The target was Ubiquitin-like domain-containing protein, from Eumetazoa.

Target sequence: MSDRGVLTVRLVRSFEHRNFKPVVYKDVSLDQTVEEFVTFIKRDVSERAGLPPPFKKFDYDTLKIIHQPHGAKTNELVMSLEDDEQLILRNHCRLRTCGVANETELAFFRMEDYKRFKADPHTEW

Starting minibinder sequence: GRFAGMRLNAKKRRMFESLWRMLREDLRLFEEAFARLGGGVSAESRAQFRSYRRQFEEVQAALAAN

Here is the predicted structure of the unmutated complex.
Amino acid sequence: MSDRGVLTVRLVRSFEHRNFKPVVYKDVSLDQTVEEFVTFIKRDVSERAGLPPPFKKFDYDTLKIIHQPHGAKTNELVMSLEDDEQLILRNHCRLRTCGVANETELAFFRMEDYKRFKADPHTEW
Amino acid sequence: GRFAGMRLNAKKRRMFESLWRMLREDLRLFEEAFARLGGGVSAESRAQFRSYRRQFEEVQAALAAN
Repeated sequence: MSDRGVLTVRLVRSFEHRNFKPVVYKDVSLDQTVEEFVTFIKRDVSERAGLPPPFKKFDYDTLKIIHQPHGAKTNELVMSLEDDEQLILRNHCRLRTCGVANETELAFFRMEDYKRFKADPHTEW
Repeated sequence: GRFAGMRLNAKKRRMFESLWRMLREDLRLFEEAFARLGGGVSAESRAQFRSYRRQFEEVQAALAAN
């Protein structure tokens, strides 16, 4: 079993406005802690060419596992608003222990924004 | 505009106001980055800025029309 994987992290600036961008990380140690990975992402994002300044300056603080349904469009964020205790990664947990595996997709967002969205989810017609 | 003719109920208006504030701050962050980089601003960065500015103007127009 490999101790490394490829992870997709969707940087979420806004849930209501679907303002997010994916970043793919290859060769990620699954034995590192969530805190170590968060620190790495923040540093990488601040330096990443091609990301607009607003994505580089945002105070993301929370990772949550996303289960994207087969056939979902790549520009869609499909994330359950349930199961936070299971799917939100805890800082002292190792990625593997938290349920992160090769090809896992994660959302990276500000918890305050997530709580606001959950209280009144946007419904479009 | 992108939202021309759109009617906003109270909920959707609040969503657009939030977006307007976010885009206003985003444009400020672009301007700060441009000030730091001076002549080092890439064509890609300028295009991204124009796209954000266009979206900001479209949201503002939608709010003004409602």

All structures and effects on binding were computed, and none was tested by experiment.

## Mutant 1: D26L/Y52W

In the binder's first helix, D26 formed a salt bridge with target R13 and touched target P54; Y52, in the second, rested on target P52 and P54. With D26L/Y52W, binding was expected to decrease relative to the starting design. No reliable pose emerged. Losing the charge pair was a plausible cause, though the bulkier tryptophan may have contributed.

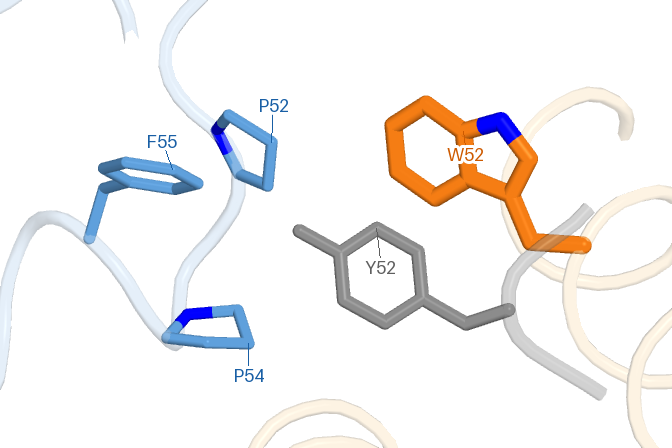
Y52W overlaid on the earlier pose near target P52, P54 and F55, with the old side chain gray, the new orange and target residues blue. Only one of the repeated predictions is pictured each time, with dashes for its possible hydrogen bonds; the text counts only contacts that most of the models share.

## Mutant 2: L19R/D26H/A33G

Along the binder's first helix, L19 contacted target H17, D26 paired with target R13, and A33 touched target P53. The L19R/D26H/A33G change decreased predicted affinity, and the binder's placement became uncertain. Histidine removed a negative charge and glycine tends to loosen helices, but no substitution could be blamed individually.

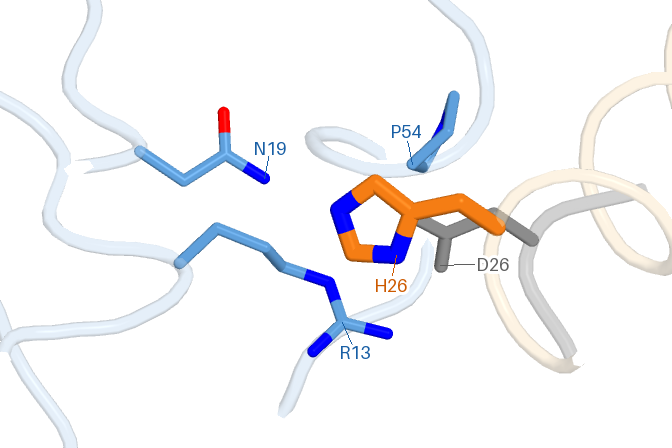
D26H with target R13, N19 and P54.

## Mutant 3: Q48Y

Binder Q48, in the second helix, hydrogen-bonded to the backbone of target G50 and lay against target P52. Q48Y appeared detrimental to predicted binding. The model gave no dependable arrangement; a rigid ring probably could not reproduce the hydrogen bond of glutamine's flexible amide.

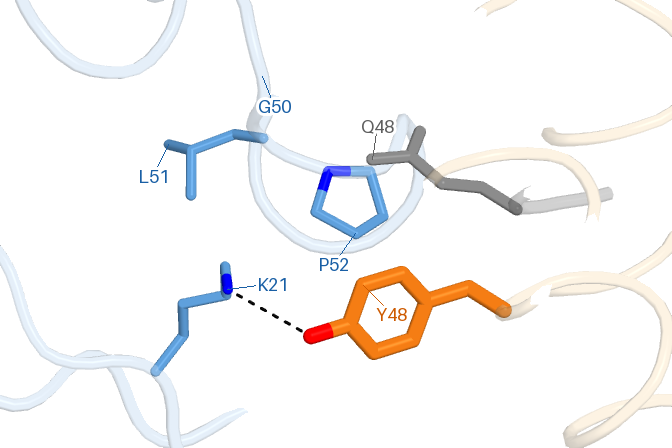
Q48Y with target K21, G50, L51 and P52.

## Mutant 4: L19T

Binder L19 met target H17 through both packing and a backbone hydrogen bond. As far as modeled binding went, L19T was detrimental. The pose was unresolved, but threonine, shorter and less suited to helices, may have supported the histidine poorly.

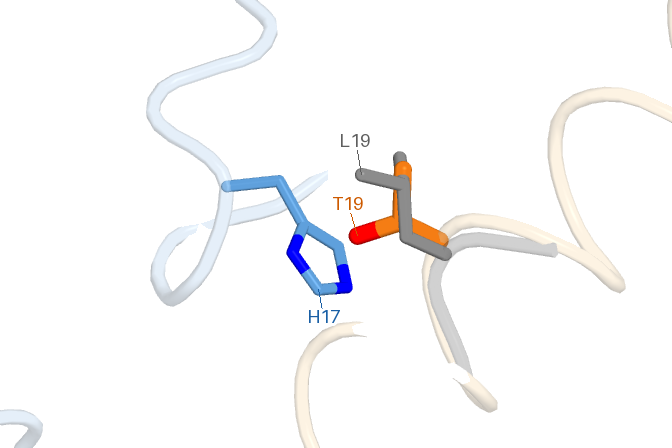
L19T overlaid on the earlier pose beside target H17.

## Mutant 5: K11N/M22S/L29E

In the binder's first helix, K11 paired with target D120, M22 touched target R13, S14 and H17, and L29 lay against target P54 and K57. By prediction, K11N/M22S/L29E likely disfavored complex formation. No trustworthy pose remained, perhaps because a charge pair and two hydrophobic side chains went at once.

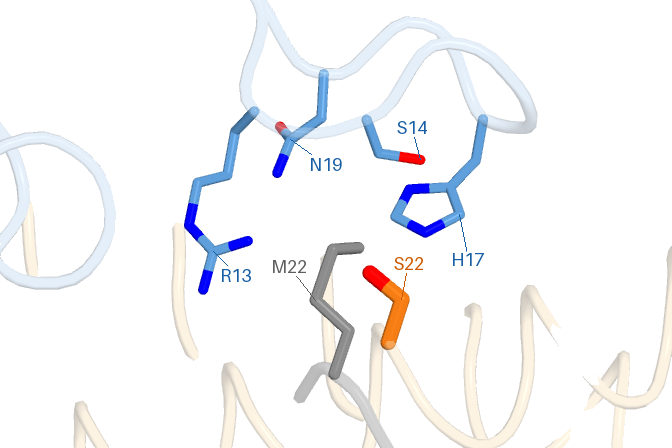
M22S with target R13, S14, H17 and N19.

## Mutant 6: L19N/Q48M

Binder L19 leaned on target H17, while binder Q48 engaged target G50 and P52. The computed effect of L19N/Q48M on binding was negative. The new contacts were uncertain, and either substitution could have been responsible: asparagine offers less nonpolar surface than leucine, and methionine's side chain cannot donate glutamine's hydrogen bond.

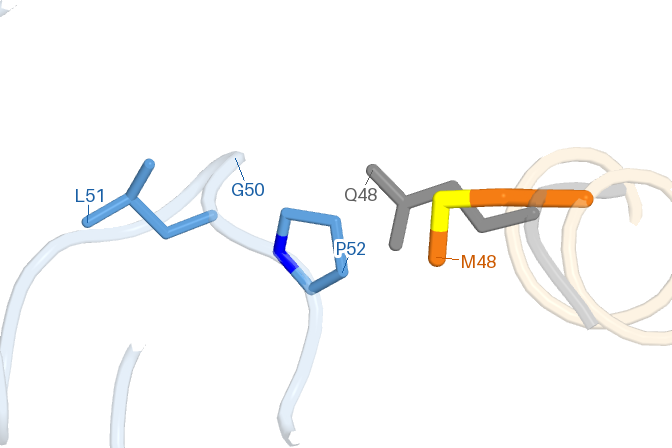
Q48M overlaid on the earlier pose near target G50, L51 and P52.

## Mutant 7: R14N

Binder R14, in the first helix, only grazed target D120. With R14N, binding was expected to increase relative to the starting design, and this mutant became the working design. N14 made no lasting target contact, so the contacts did not explain the gain.

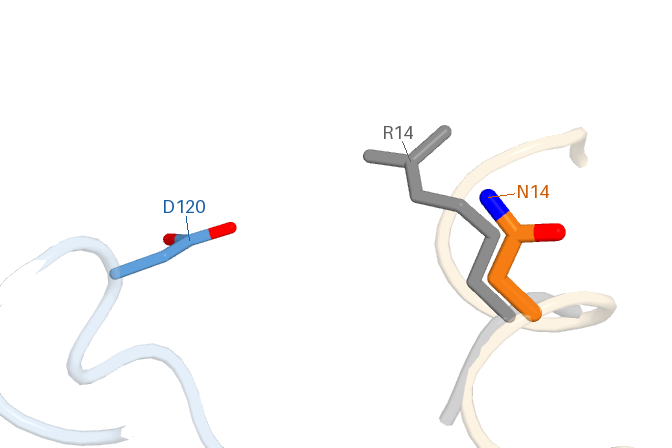
R14N with target D120.

## Mutant 8: L29A

Binder L29 rested against target P54 and K57. The L29A change decreased predicted affinity relative to the working design. Alanine touched target P53 instead, binder F30 left target P52, and binder Q48 lost its bond to target G50. Leucine's bulk may have helped seat both helices.

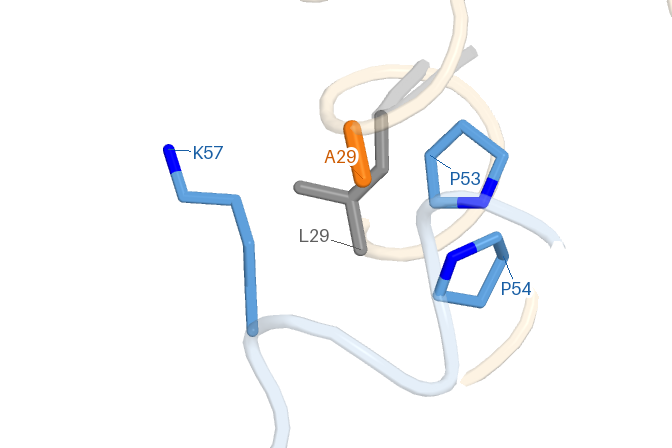
L29A with target P53, P54 and K57.

## Mutant 9: K12R/E44K/Y52A

Binder K12, in the first helix, had no steady partner; in the second, E44 brushed target G50 and Y52 covered target P52 and P54. K12R/E44K/Y52A appeared detrimental to predicted binding. The complex could not be modeled confidently. Removing the aromatic ring from the prolines was a plausible cause, though not an isolated one.

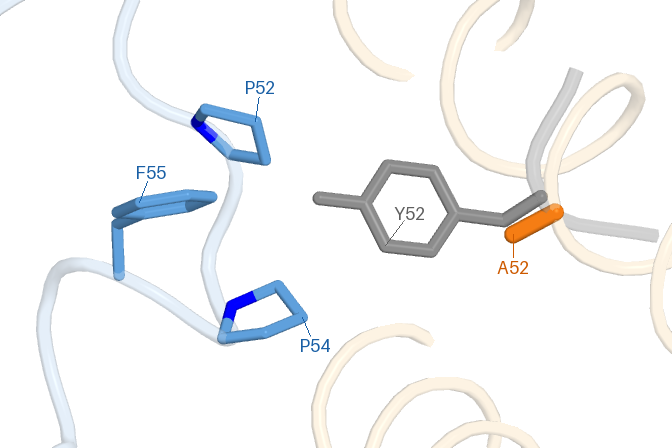
Y52A with target P52, P54 and F55.

## Mutant 10: K11R/A33E

Binder K11 paired with target D120 and touched target H122, while binder A33 met target P53. By prediction, K11R/A33E strongly favored complex formation, and both substitutions entered the working design.

R11 kept lysine's contacts and added a hydrogen bond to target H122. E33 still touched target P53 and formed a salt bridge with target K57, which binder L29 no longer reached. Arginine's extra hydrogen-bond donors, glutamate's complementary charge, or both could have driven the gain.

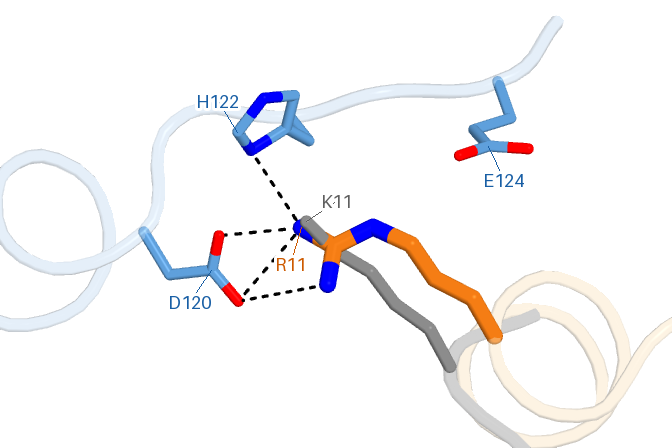
K11R with target D120, H122 and E124.

## Mutant 11: M22Y/Q48V

Binder M22 now lay against target R13, H17 and N19, and binder Q48 still engaged target G50 and P52. The predicted effect of M22Y/Q48V on binding was strongly negative. Y22 retained only target H17, and V48 only target P52. Binder S18 lost a hydrogen bond to target H17, and binder Y52 left both its prolines, suggesting a poorer fit along both helices.

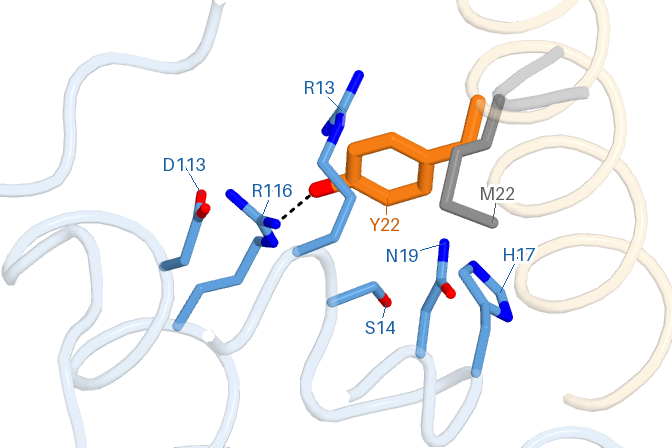
M22Y with target R13, S14, H17, N19, D113 and R116.

## Mutant 12: M15Y/E31R/Q55L

Binder M15, in the first helix, touched target T123 and W125 at this stage; E31 in that helix and Q55 in the second had no persistent target contacts. With M15Y/E31R/Q55L, binding was expected to increase relative to the working design, and all three were carried forward.

Y15 packed against target H17 and W125, while R31 and L55 remained unengaged. Binder K12 reached target W125 and binder S18 bonded to target E16, although binder R11 lost its salt bridge and binder L19 left target W125. Aromatic packing may have helped, but tyrosine was never tested alone.

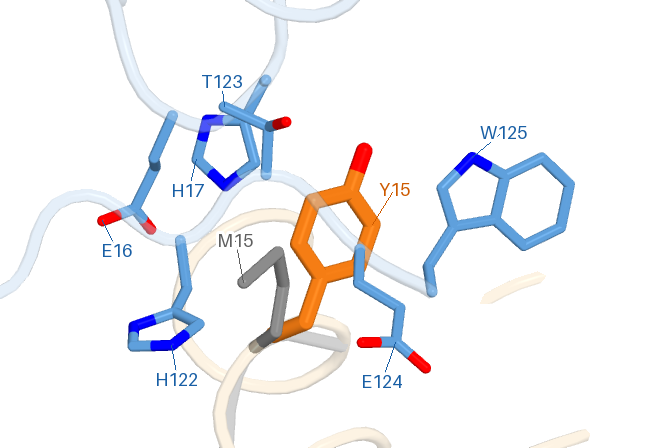
M15Y with target E16, H17, H122, T123, E124 and W125.

## Mutant 13: E44D

Binder E44 made only glancing contact with target G50. The E44D change did not appreciably alter predicted affinity, and the working design kept glutamate. The shorter aspartate had no steady partner, suggesting that this contact mattered little.

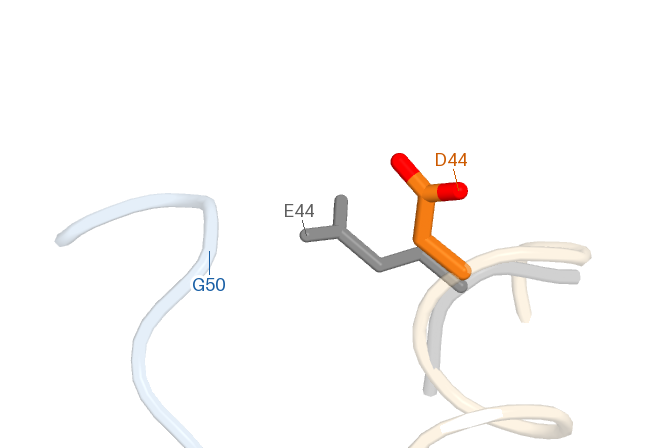
E44D with target G50.

## Mutant 14: F3Y/F16L/M22F

Binder F3, in a loop, and F16, in the first helix, both touched target W125; binder M22 contacted target R13, H17 and N19. F3Y/F16L/M22F appeared detrimental to predicted binding.

Y3 hydrogen-bonded to target E124 instead, L16 lost contact, and F22 added target S14. Binder Y15 gained target T123 and E124, but packing of binder R11 on target H122 and binder Y52 on target P54 disappeared. Reduced aromatic cover of target W125 may have outweighed the additions.

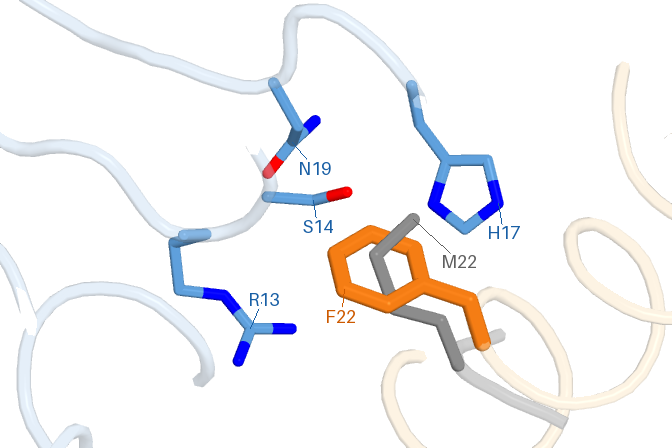
M22F with target R13, S14, H17 and N19.

## Mutant 15: F3W/R11Q/F30W

Binder F3 touched target W125; in the first helix, R11 bonded to target H122 and F30 spanned target P52, P53 and P54. By prediction, F3W/R11Q/F30W was highly detrimental to binding. Q11 and W30 preserved their contacts, but W3 disengaged and binder Q48 left target P52. The larger rings or lost charge may have mattered, though the contacts hardly explained so large a drop.

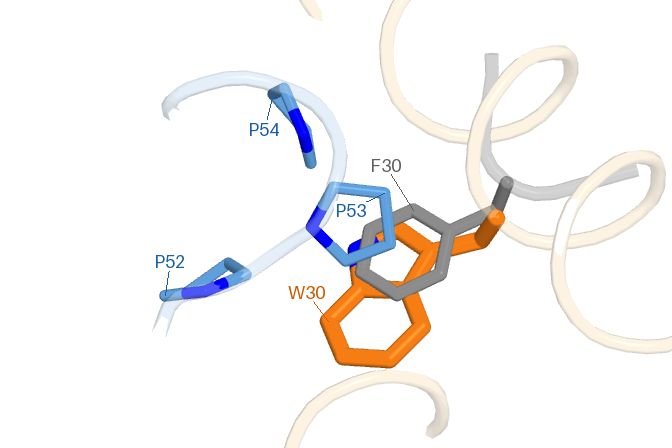
F30W with target P52, P53 and P54.

## Mutant 16: E44T/Q48Y

Binder E44 skimmed target G50, whose backbone accepted a hydrogen bond from binder Q48. In the model, E44T/Q48Y strongly disfavored complex formation. T44 had no stable contact, and Y48 touched target P52 without the bond. Binder L29 left target P54, while binder Y15 gained target E124. Since Q48Y alone had also lowered predicted binding, it was the likelier cause.

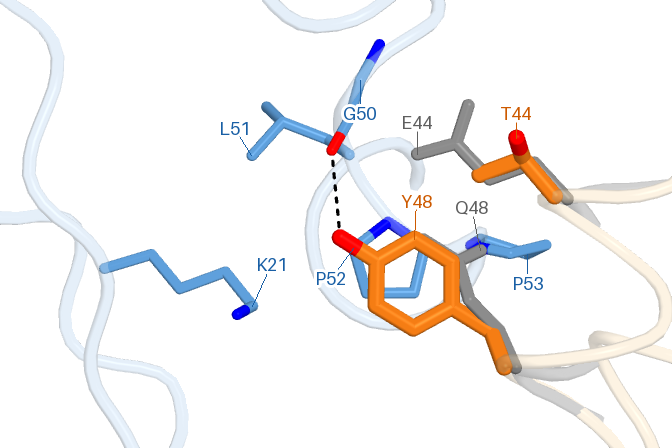
E44T/Q48Y with target K21, G50, L51, P52 and P53.

## Mutant 17: D26K

Binder D26 still paired with target R13 and touched target P54. The predicted effect of D26K on binding was strongly negative. No credible pose was found, probably because lysine replaced attraction to the arginine with repulsion.

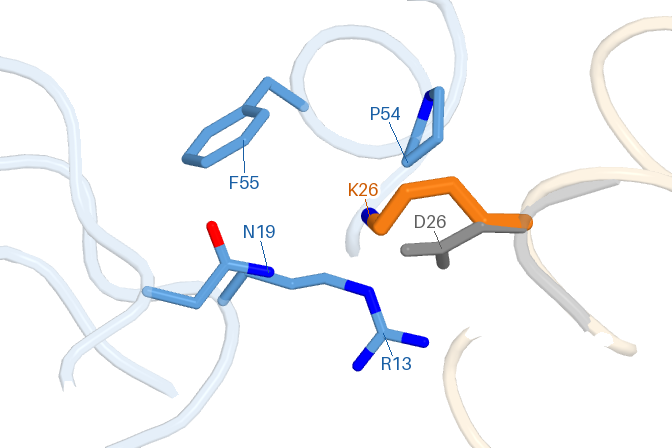
D26K overlaid on the earlier pose near target R13, N19, P54 and F55.

## What the predictions favored

The best design was mutant 12, carrying K11R/R14N/M15Y/E31R/A33E/Q55L. Its interface was confidently modeled, and its predicted binding was far better than the starting design's.

Final sequence: GRFAGMRLNARKRNYFESLWRMLREDLRLFREEFARLGGGVSAESRAQFRSYRRLFEEVQAALAAN

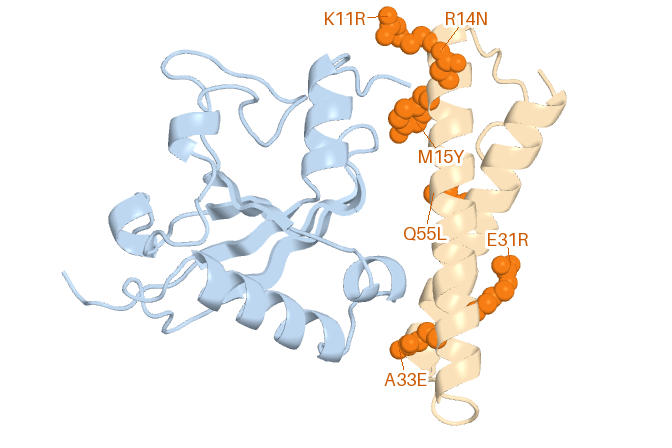
The final complex, with the target pale blue, the binder pale orange and side chains differing from the start as orange spheres.

The predictions favored two polar anchors on the binder: an acid at 26 facing target R13, and glutamine at 48 bonding to the backbone of target G50. Every mutant replacing either fared worse. The target's P52–P54 prolines suited the hydrophobic and aromatic surfaces of binder L29, F30 and Y52.

Around target H17, the preferred binder offered aromatic Y15, hydrogen-bonding S18, and nonpolar L19 and M22. Target W125 was covered by binder F3, M6, K12, Y15 and F16. Binder R11, bonding to target H122, and E33, against target P53, were favored as a pair, although neither salt bridge persisted in the final model.

On the binder, the predictions argued against a positive charge at 26, tyrosine at 48, alanine at 29 and polar replacements at 19. Rings at 22 and tryptophan at 3, 30 or 52 also looked unfavorable, but were tried only alongside other substitutions.